Biochemist: The target is a bacterial DUF6985 domain-containing protein, possibly just one domain of it, and the binder is a 64-residue minibinder.

Target: MLHDIFGEITFDIGWKRETDISLFGKNYTVKLKIQAYFEEDGITQEQEKSYLAYREDEAGKLHAAEALLRSYSDAPTTRFCPKTLLFGRDGSCALLFDDVEEPEEGIAVCLLPEEKVVSQDEYL

Starting binder: GYQAIAETLDVLKEMAKKPENFEFVKSSLTSILRFLQDKTAPEAIRNKKSIYKQFDFLDLAMSN

Structure prediction before any mutation:
């Protein structure tokens, strides 16, 4: 469907499209995911607001993610691979990474409402 | 009852470790969540939260 704020999105365990982000001077194509469990759940106002807030200062948010990843690892570009930019039902926003050192866990870099790193098991 | 649902969710979580089970797990979680969708009992809410988490991890696994 074509959404006024998110653009062309499709539903399969949430609303999804691709988006490009830059981390550590490298470009990545990741999934933009708007969390939902049924198509009729739609998209919340909180999700719309958090996406607009993310877009208003995308470079700043991604620089914060870089700083958090550097505090977590000496070699973040080889350890972490970004996969999903997730907008939760409550307006939370996190960037999900695969972790080559902990492949069954992965990490979430939280960007909204606060900046921190947690395991994906804790976040989801 | 709700305990039987919780036990089923435990089995589905183990099954989701193998890619050949992804579509069955997805379908099963969908059916259980549909049944629980309008239930407000505390046990139903706990089971719905478990299903949400399993969906999120299944989706990540299916994307790899």
């Amino acid at each position: 469907m074509l959404h006024d704020i998110f653009g062309e999105i499709t539903f399969d365990i949430g609303w999804k499209r691709e988006t490009d982000i830059s981390l550590f001077g490298k470009n990545y194509t990741v999934k933009l995911k708007i969390q939902a469990y049924f198509e009729e759940d739609g998209i919340t106002q909180e999700q719309e607001k958090s996406y607009l807030a993310y877009r208003e200062d995308e470079a700043g948010k991604l620089h914060a993610a870089e700083a958090l990843l550097r505090s977590y690892s000496d070699a973040p570009t080889t350890r972490f691979c970004p996969k999903t930019l997730l907008f939760g039902r409550d307006g939370s926003c996190a960037l999900l990474f695969d972790d080559v050192e902990e492949p069954e866990e992965g990490i979430a870099v939280c960007l909204l409402p606060e900046e921190k790193v947690v395991s994906q098991d804790e976040y989801l | 009852g709700y305990q039987a649902i919780a036990e089923t969710l435990d089995v589905l979580k183990e099954m989701a470790k193998k890619p050949e089970n992804f579509e069955f797990v997805k379908s099963s979680l969908t059916s259980i969540l549909r049944f629980l969708q309008d239930k407000t009992a505390p046990e139903a809410i706990r089971n719905k939260k478990s299903i949400y988490k399993q969906f999120d991890f299944l989706d990540l696994a299916m994307s790899n």

What is the site like?

Structural biologist: It spans strands, loops and helices of the target, mixing hydrophobic residues such as Ile13, Tyr37, Phe38 and Leu96 with charged ones such as Lys16, Lys33 and Asp121. The binder meets it with helices 2 and 3. All structures and outcomes here are computed by a model, not measured.

Biochemist: What does Leu60 to Arg do, in the binder's helix 3?

Structural biologist: It ranks far worse than the start. Arginine trades contact with the target's Leu96 for a salt bridge to Asp98 and hydrogen bonds to Gln120 and the Glu105 backbone. Binder Asp56 also loses its hydrogen bonds to target Gln35 and Tyr37, so the new bonds may come at the helix's expense.

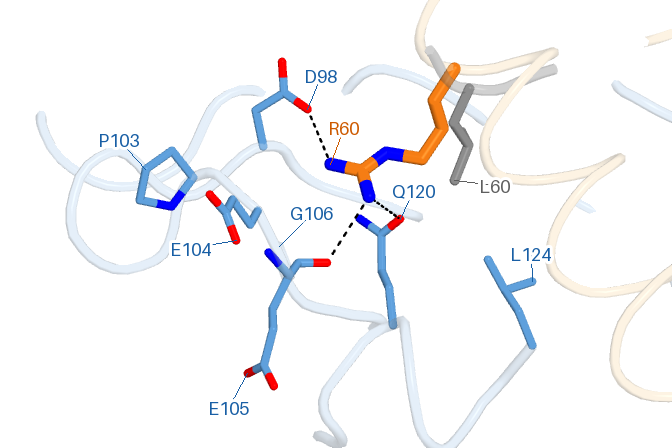
Leu60 to Arg near Asp98, Glu105 and Gln120, with the old side chain gray, the new one orange and target residues blue. In every panel, a dashed line is a polar contact in that particular model; the text goes by what most predictions agree on, which may be fewer bonds.

Biochemist: And Leu60 to Val?

Structural biologist: Predicted affinity is far lower. Valine, probably too short to reach the target's Leu96, makes no lasting contact, and binder Asp56 loses the same hydrogen bonds.

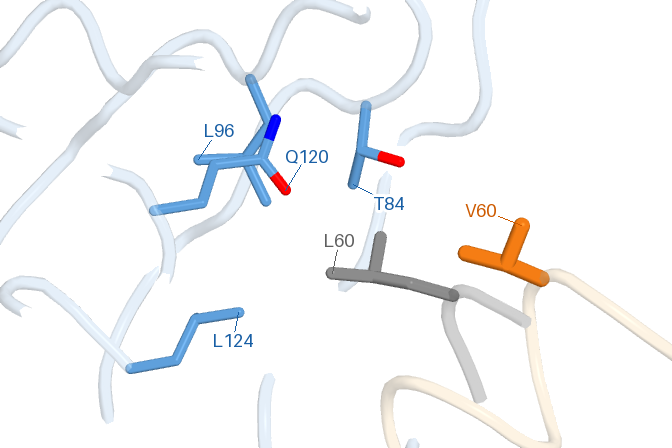
Leu60 to Val, with target Thr84, Leu96 and Gln120.

Biochemist: What about Tyr52 to Phe, in the same helix?

Structural biologist: It ranks worse. The ring still meets the target's Tyr37 and adds Gln35 and Ala36, so the contacts don't explain the cost of removing the hydroxyl.

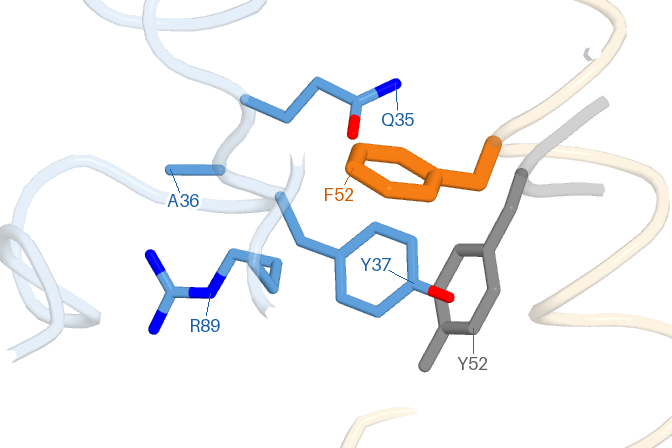
Tyr52 to Phe, with target Gln35, Ala36 and Tyr37.

Biochemist: Lys53 to His, next door?

Structural biologist: That is predicted to diminish binding. Lysine forms a salt bridge with the target's Asp121, bonds to its backbone and touches Leu124. Shorter and mostly neutral, histidine hydrogen-bonds to Asp121 but loses the charge pairing and Leu124.

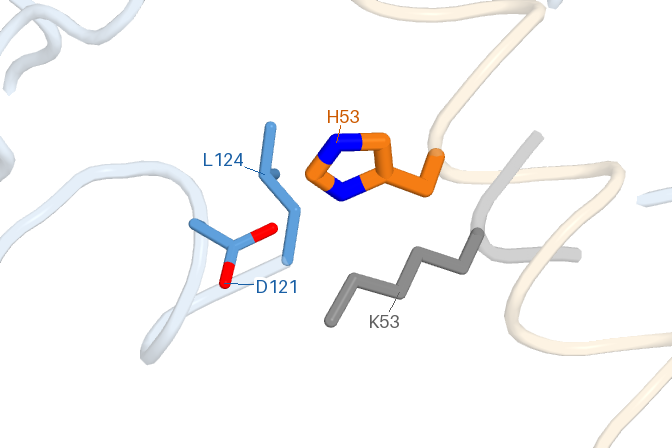
Lys53 to His, with target Asp121 and Leu124.

Biochemist: How does Phe55 to Leu fare, also in helix 3?

Structural biologist: It ranks better and becomes the running best. Leucine keeps the target's Ile13 but releases Tyr37, as does binder Asp56. Meanwhile binder Lys48 reaches Tyr37, Tyr52 reaches Ile13, and Gln37 hydrogen-bonds to target Glu40. The smaller side chain may let its neighbors settle differently.

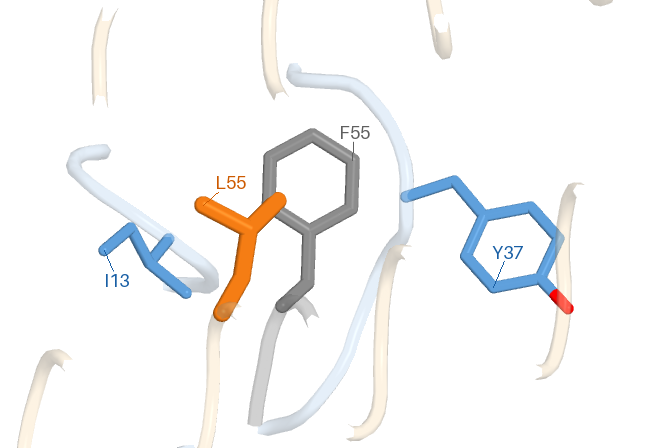
Phe55 to Leu, with target Ile13 and Tyr37.

Biochemist: With Leu55 in place, what does Leu60 to Gln do?

Structural biologist: Predicted affinity is lower. Glutamine still touches the target's Leu96 and adds a hydrogen bond to Thr84, which perhaps cannot repay putting a polar amide against a hydrophobic residue.

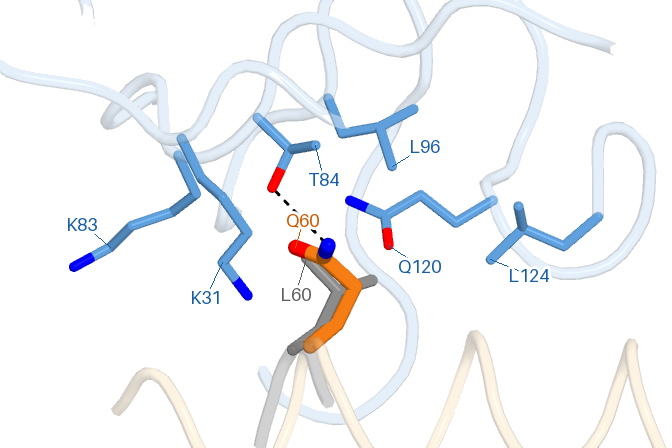
Leu60 to Gln, with target Thr84 and Leu96.

Biochemist: And Lys48 to Tyr, earlier in helix 3?

Structural biologist: This mutant ranks far worse. Lysine lies against the target's Tyr37, whereas the stiffer ring only grazes it. The new contacts of binder Gln37 with Glu40 and Tyr52 with Ile13 also disappear.

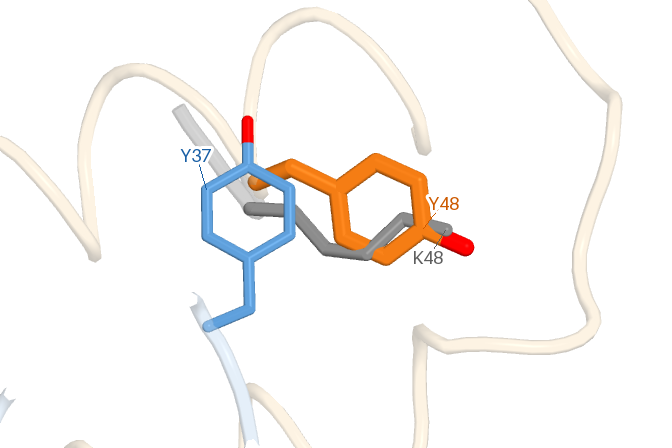
Lys48 to Tyr, with target Tyr37.

Biochemist: In helix 2, what about Gln37 to Met?

Structural biologist: It is predicted to diminish binding. Methionine keeps contact with the target's Phe38 but cannot donate glutamine's hydrogen bond to Glu40, a plausible cost. Binder Tyr52 also leaves target Ile13.

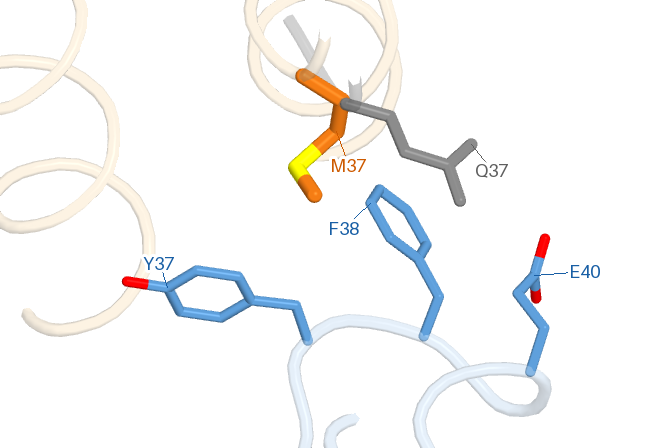
Gln37 to Met, with target Phe38 and Glu40.

Biochemist: What happens with Tyr52 to Arg?

Structural biologist: Predicted affinity is higher, so Arg52 joins Leu55 in the running best. In the Leu55 design, tyrosine touches the target's Ile13, Gln35, Ala36 and Tyr37, bonding to the Ala36 backbone. Arginine keeps only Tyr37, but binder Leu55 and Asp56 re-engage that ring and Thr30 meets target Phe38. These gains may outweigh the losses, which include the links from binder Gln37 to Glu40, Lys48 to Tyr37 and Asp56 to Lys33.

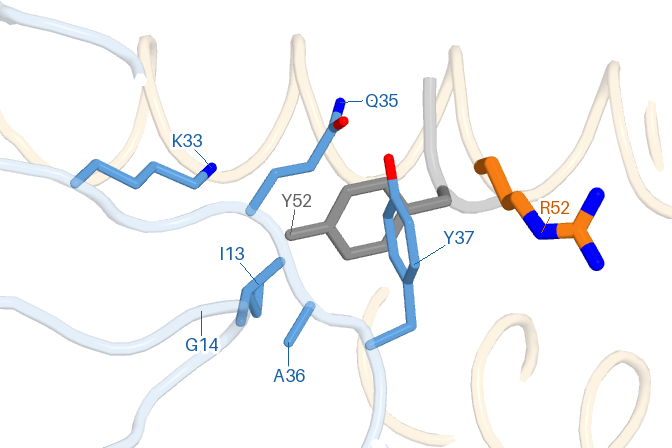
Tyr52 to Arg, with target Ile13, Gln35, Ala36 and Tyr37.

Biochemist: On that background, how about Leu33 to Val in helix 2?

Structural biologist: It ranks far worse. Leucine spans the target's Tyr37 and Phe38, while valine reaches only Phe38. Its branching close to the backbone may also suit the helix less well.

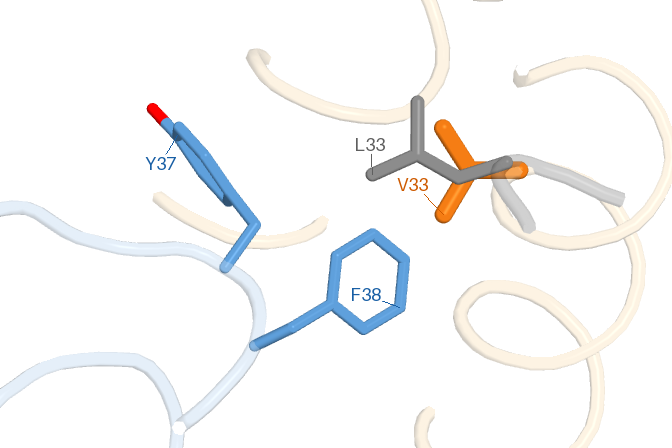
Leu33 to Val, with target Tyr37 and Phe38.

Biochemist: Back in helix 3, Asp56 to Met?

Structural biologist: Predicted affinity is lower. Aspartate hydrogen-bonds to the target's Gln35 and Tyr37 and touches Leu124. Methionine keeps Leu124 and adds Leu86, but forfeits those bonds. Binder Leu55 also loses Tyr37, and Asp59 its salt bridge to target Lys16.

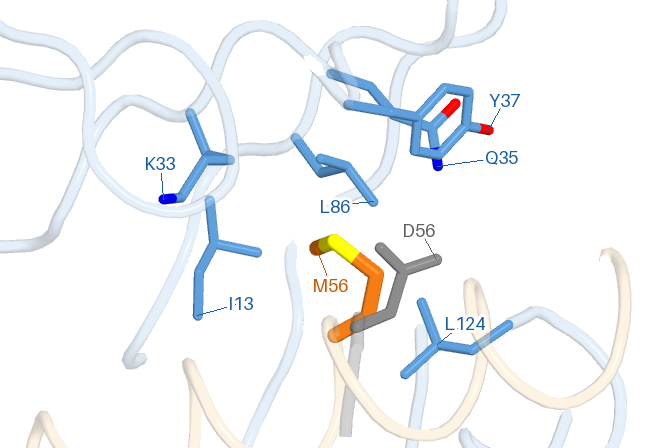
Asp56 to Met, with target Gln35, Tyr37, Leu86 and Leu124.

Biochemist: And Asp56 to Ile?

Structural biologist: That ranks far worse. Isoleucine touches only the target's Leu124, and the same neighboring contacts vanish. Binder Asp59 also ends up near target Asp12, where like charges probably repel.

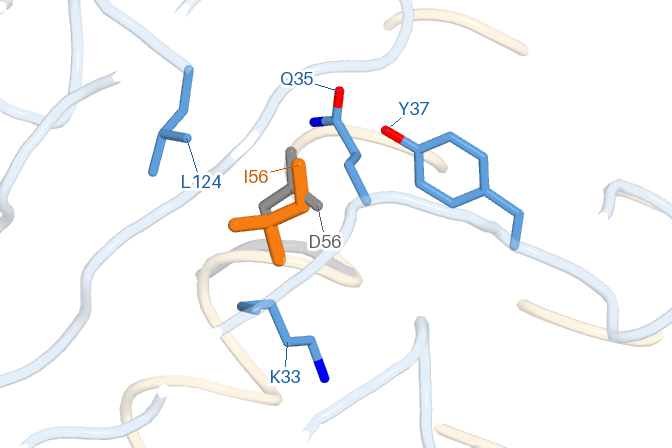
Asp56 to Ile, with target Gln35, Tyr37 and Leu124.

Biochemist: One helical turn along, what does Asp59 to Met do?

Structural biologist: It is predicted to diminish binding greatly. Methionine keeps the target's Ile13 and adds Tyr37, but surrenders the salt bridges to Lys16 and Lys33, which likely matter more. Binder Thr30 also leaves target Phe38.

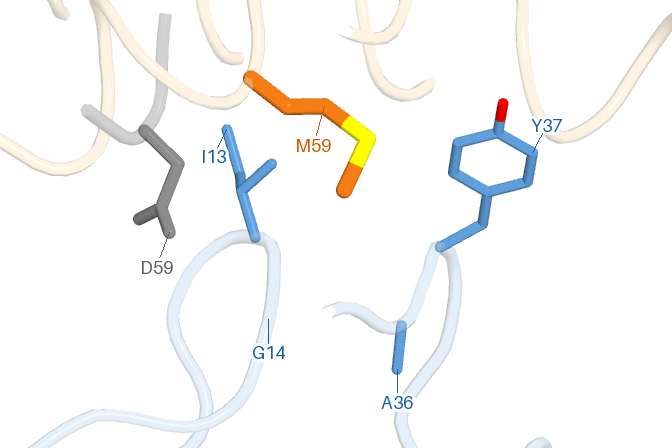
Asp59 to Met, with target Ile13 and Tyr37 and the old binder overlaid on the new pose.

Biochemist: Asp59 to Phe?

Structural biologist: This also ranks far worse. The model cannot place this mutant reliably, so its contacts are unknown, though a neutral ring could not replace the salt bridges.

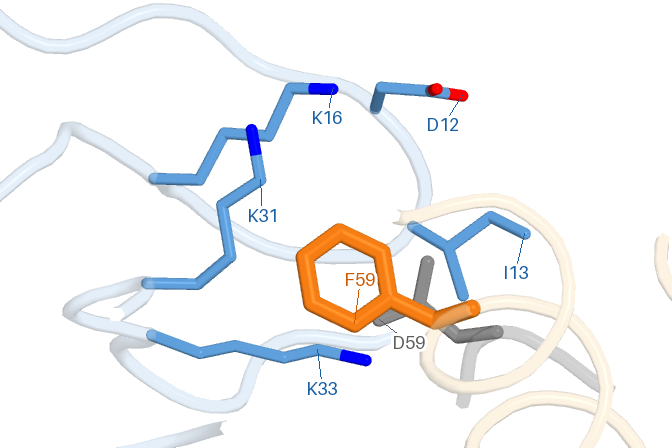
Asp59 to Phe, with target Ile13, Lys16 and Lys33.

Biochemist: What about Arg52 to Ile?

Structural biologist: Predicted affinity is far lower. Both side chains touch the target's Tyr37, so the contacts offer no explanation. Arginine's flat, charged tip might suit an aromatic neighbor, but that is conjecture.

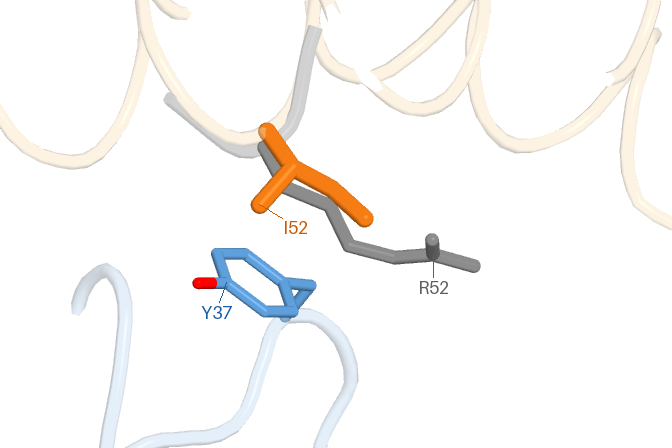
Arg52 to Ile, with target Tyr37.

Biochemist: How does Leu60 to Arg fare alongside Leu55 and Arg52?

Structural biologist: It ranks worse than the running best. Arginine again bonds to the target's Asp98 and Gln120, and now touches Lys83, but gives up Leu96. Binder Phe57 loses target Gln120 too. Again, polar bonds seem a poor exchange for leucine's fit.

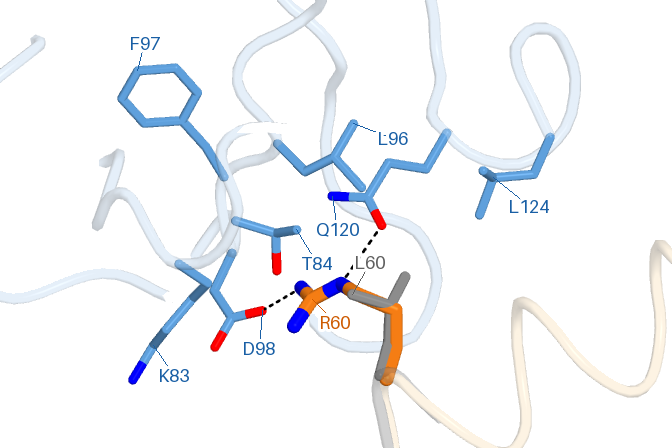
Leu60 to Arg, with target Lys83, Leu96, Asp98 and Gln120.

Biochemist: And Asp56 to Arg?

Structural biologist: Predicted affinity is far lower. Arginine hydrogen-bonds to the target's Tyr37 and the Leu124 backbone, and binder Leu60 gains contact with Leu124. But the hydrogen bond to target Gln35 goes, as does binder Asp59's bridge to Lys16. Every replacement tried here loses both, suggesting that aspartate helps position its neighbor.

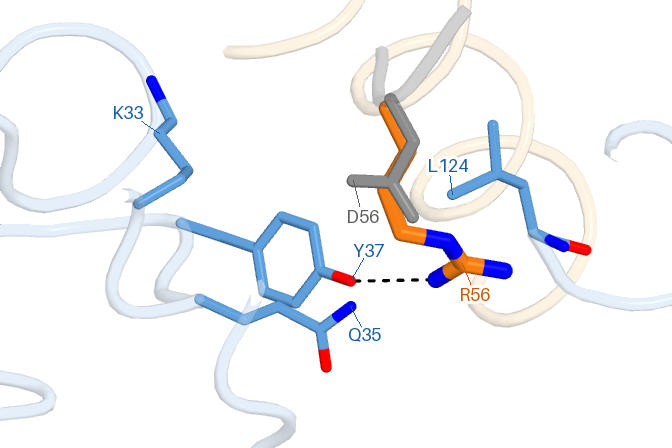
Asp56 to Arg, with target Gln35, Tyr37 and Leu124.

Biochemist: What does Leu55 to Met do?

Structural biologist: It ranks about the same, so Leu55 stays. Both flexible hydrophobic side chains rest against the target's Ile13 and Tyr37.

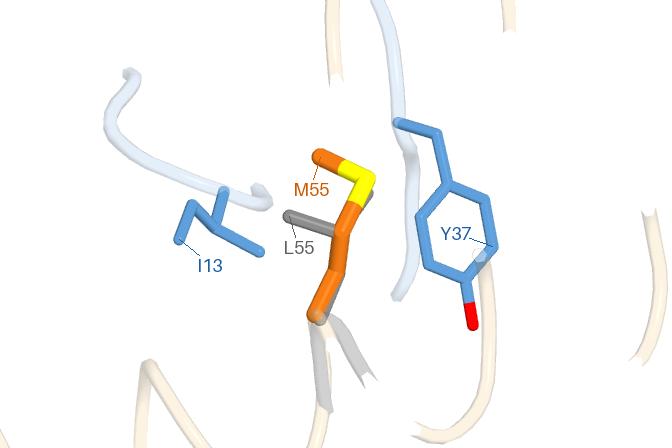
Leu55 to Met, with target Ile13 and Tyr37.

Biochemist: Which design is best overall?

Structural biologist: The one carrying Phe55 to Leu and Tyr52 to Arg. It ranks far better than the start, and its interface is predicted with confidence.

Final binder: GYQAIAETLDVLKEMAKKPENFEFVKSSLTSILRFLQDKTAPEAIRNKKSIRKQLDFLDLAMSN

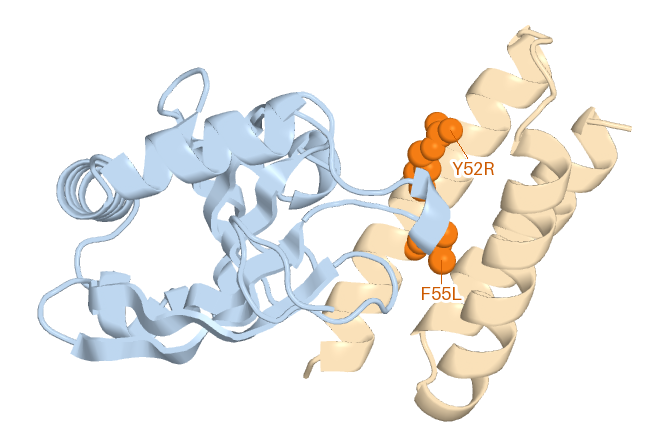
The whole final complex, with the target pale blue, the binder pale orange and the side chains that differ from the start as orange spheres.

Biochemist: So what does this target want from a binder?

Structural biologist: The predictions favor well-fitted hydrophobic side chains with precisely placed charges. The binder's leucines belong at 33, against target Tyr37 and Phe38, and at 60, against Leu96. Position 55 favors leucine or methionine over phenylalanine beside target Ile13, and 52 favors arginine beside Tyr37.

Among the binder's polar residues, they favor Asp56 for target Gln35 and Tyr37, Asp59 for Lys16 and Lys33, and Lys53 for Asp121. Binder Gln37 and Lys48 also outrank the single alternative tried at each. Binder Lys26 and Arg34 pair with target Asp12 and Glu40, while Thr30 meets Phe38 and Phe57 meets Leu124, though these positions are untested.

The predictions argue against shortening Leu33 or Leu60, making position 60 polar, putting isoleucine at 52, or replacing either aspartate with a hydrophobic residue, or Asp56 with arginine. An added bond is no guarantee of a better rank, especially when neighbors lose theirs.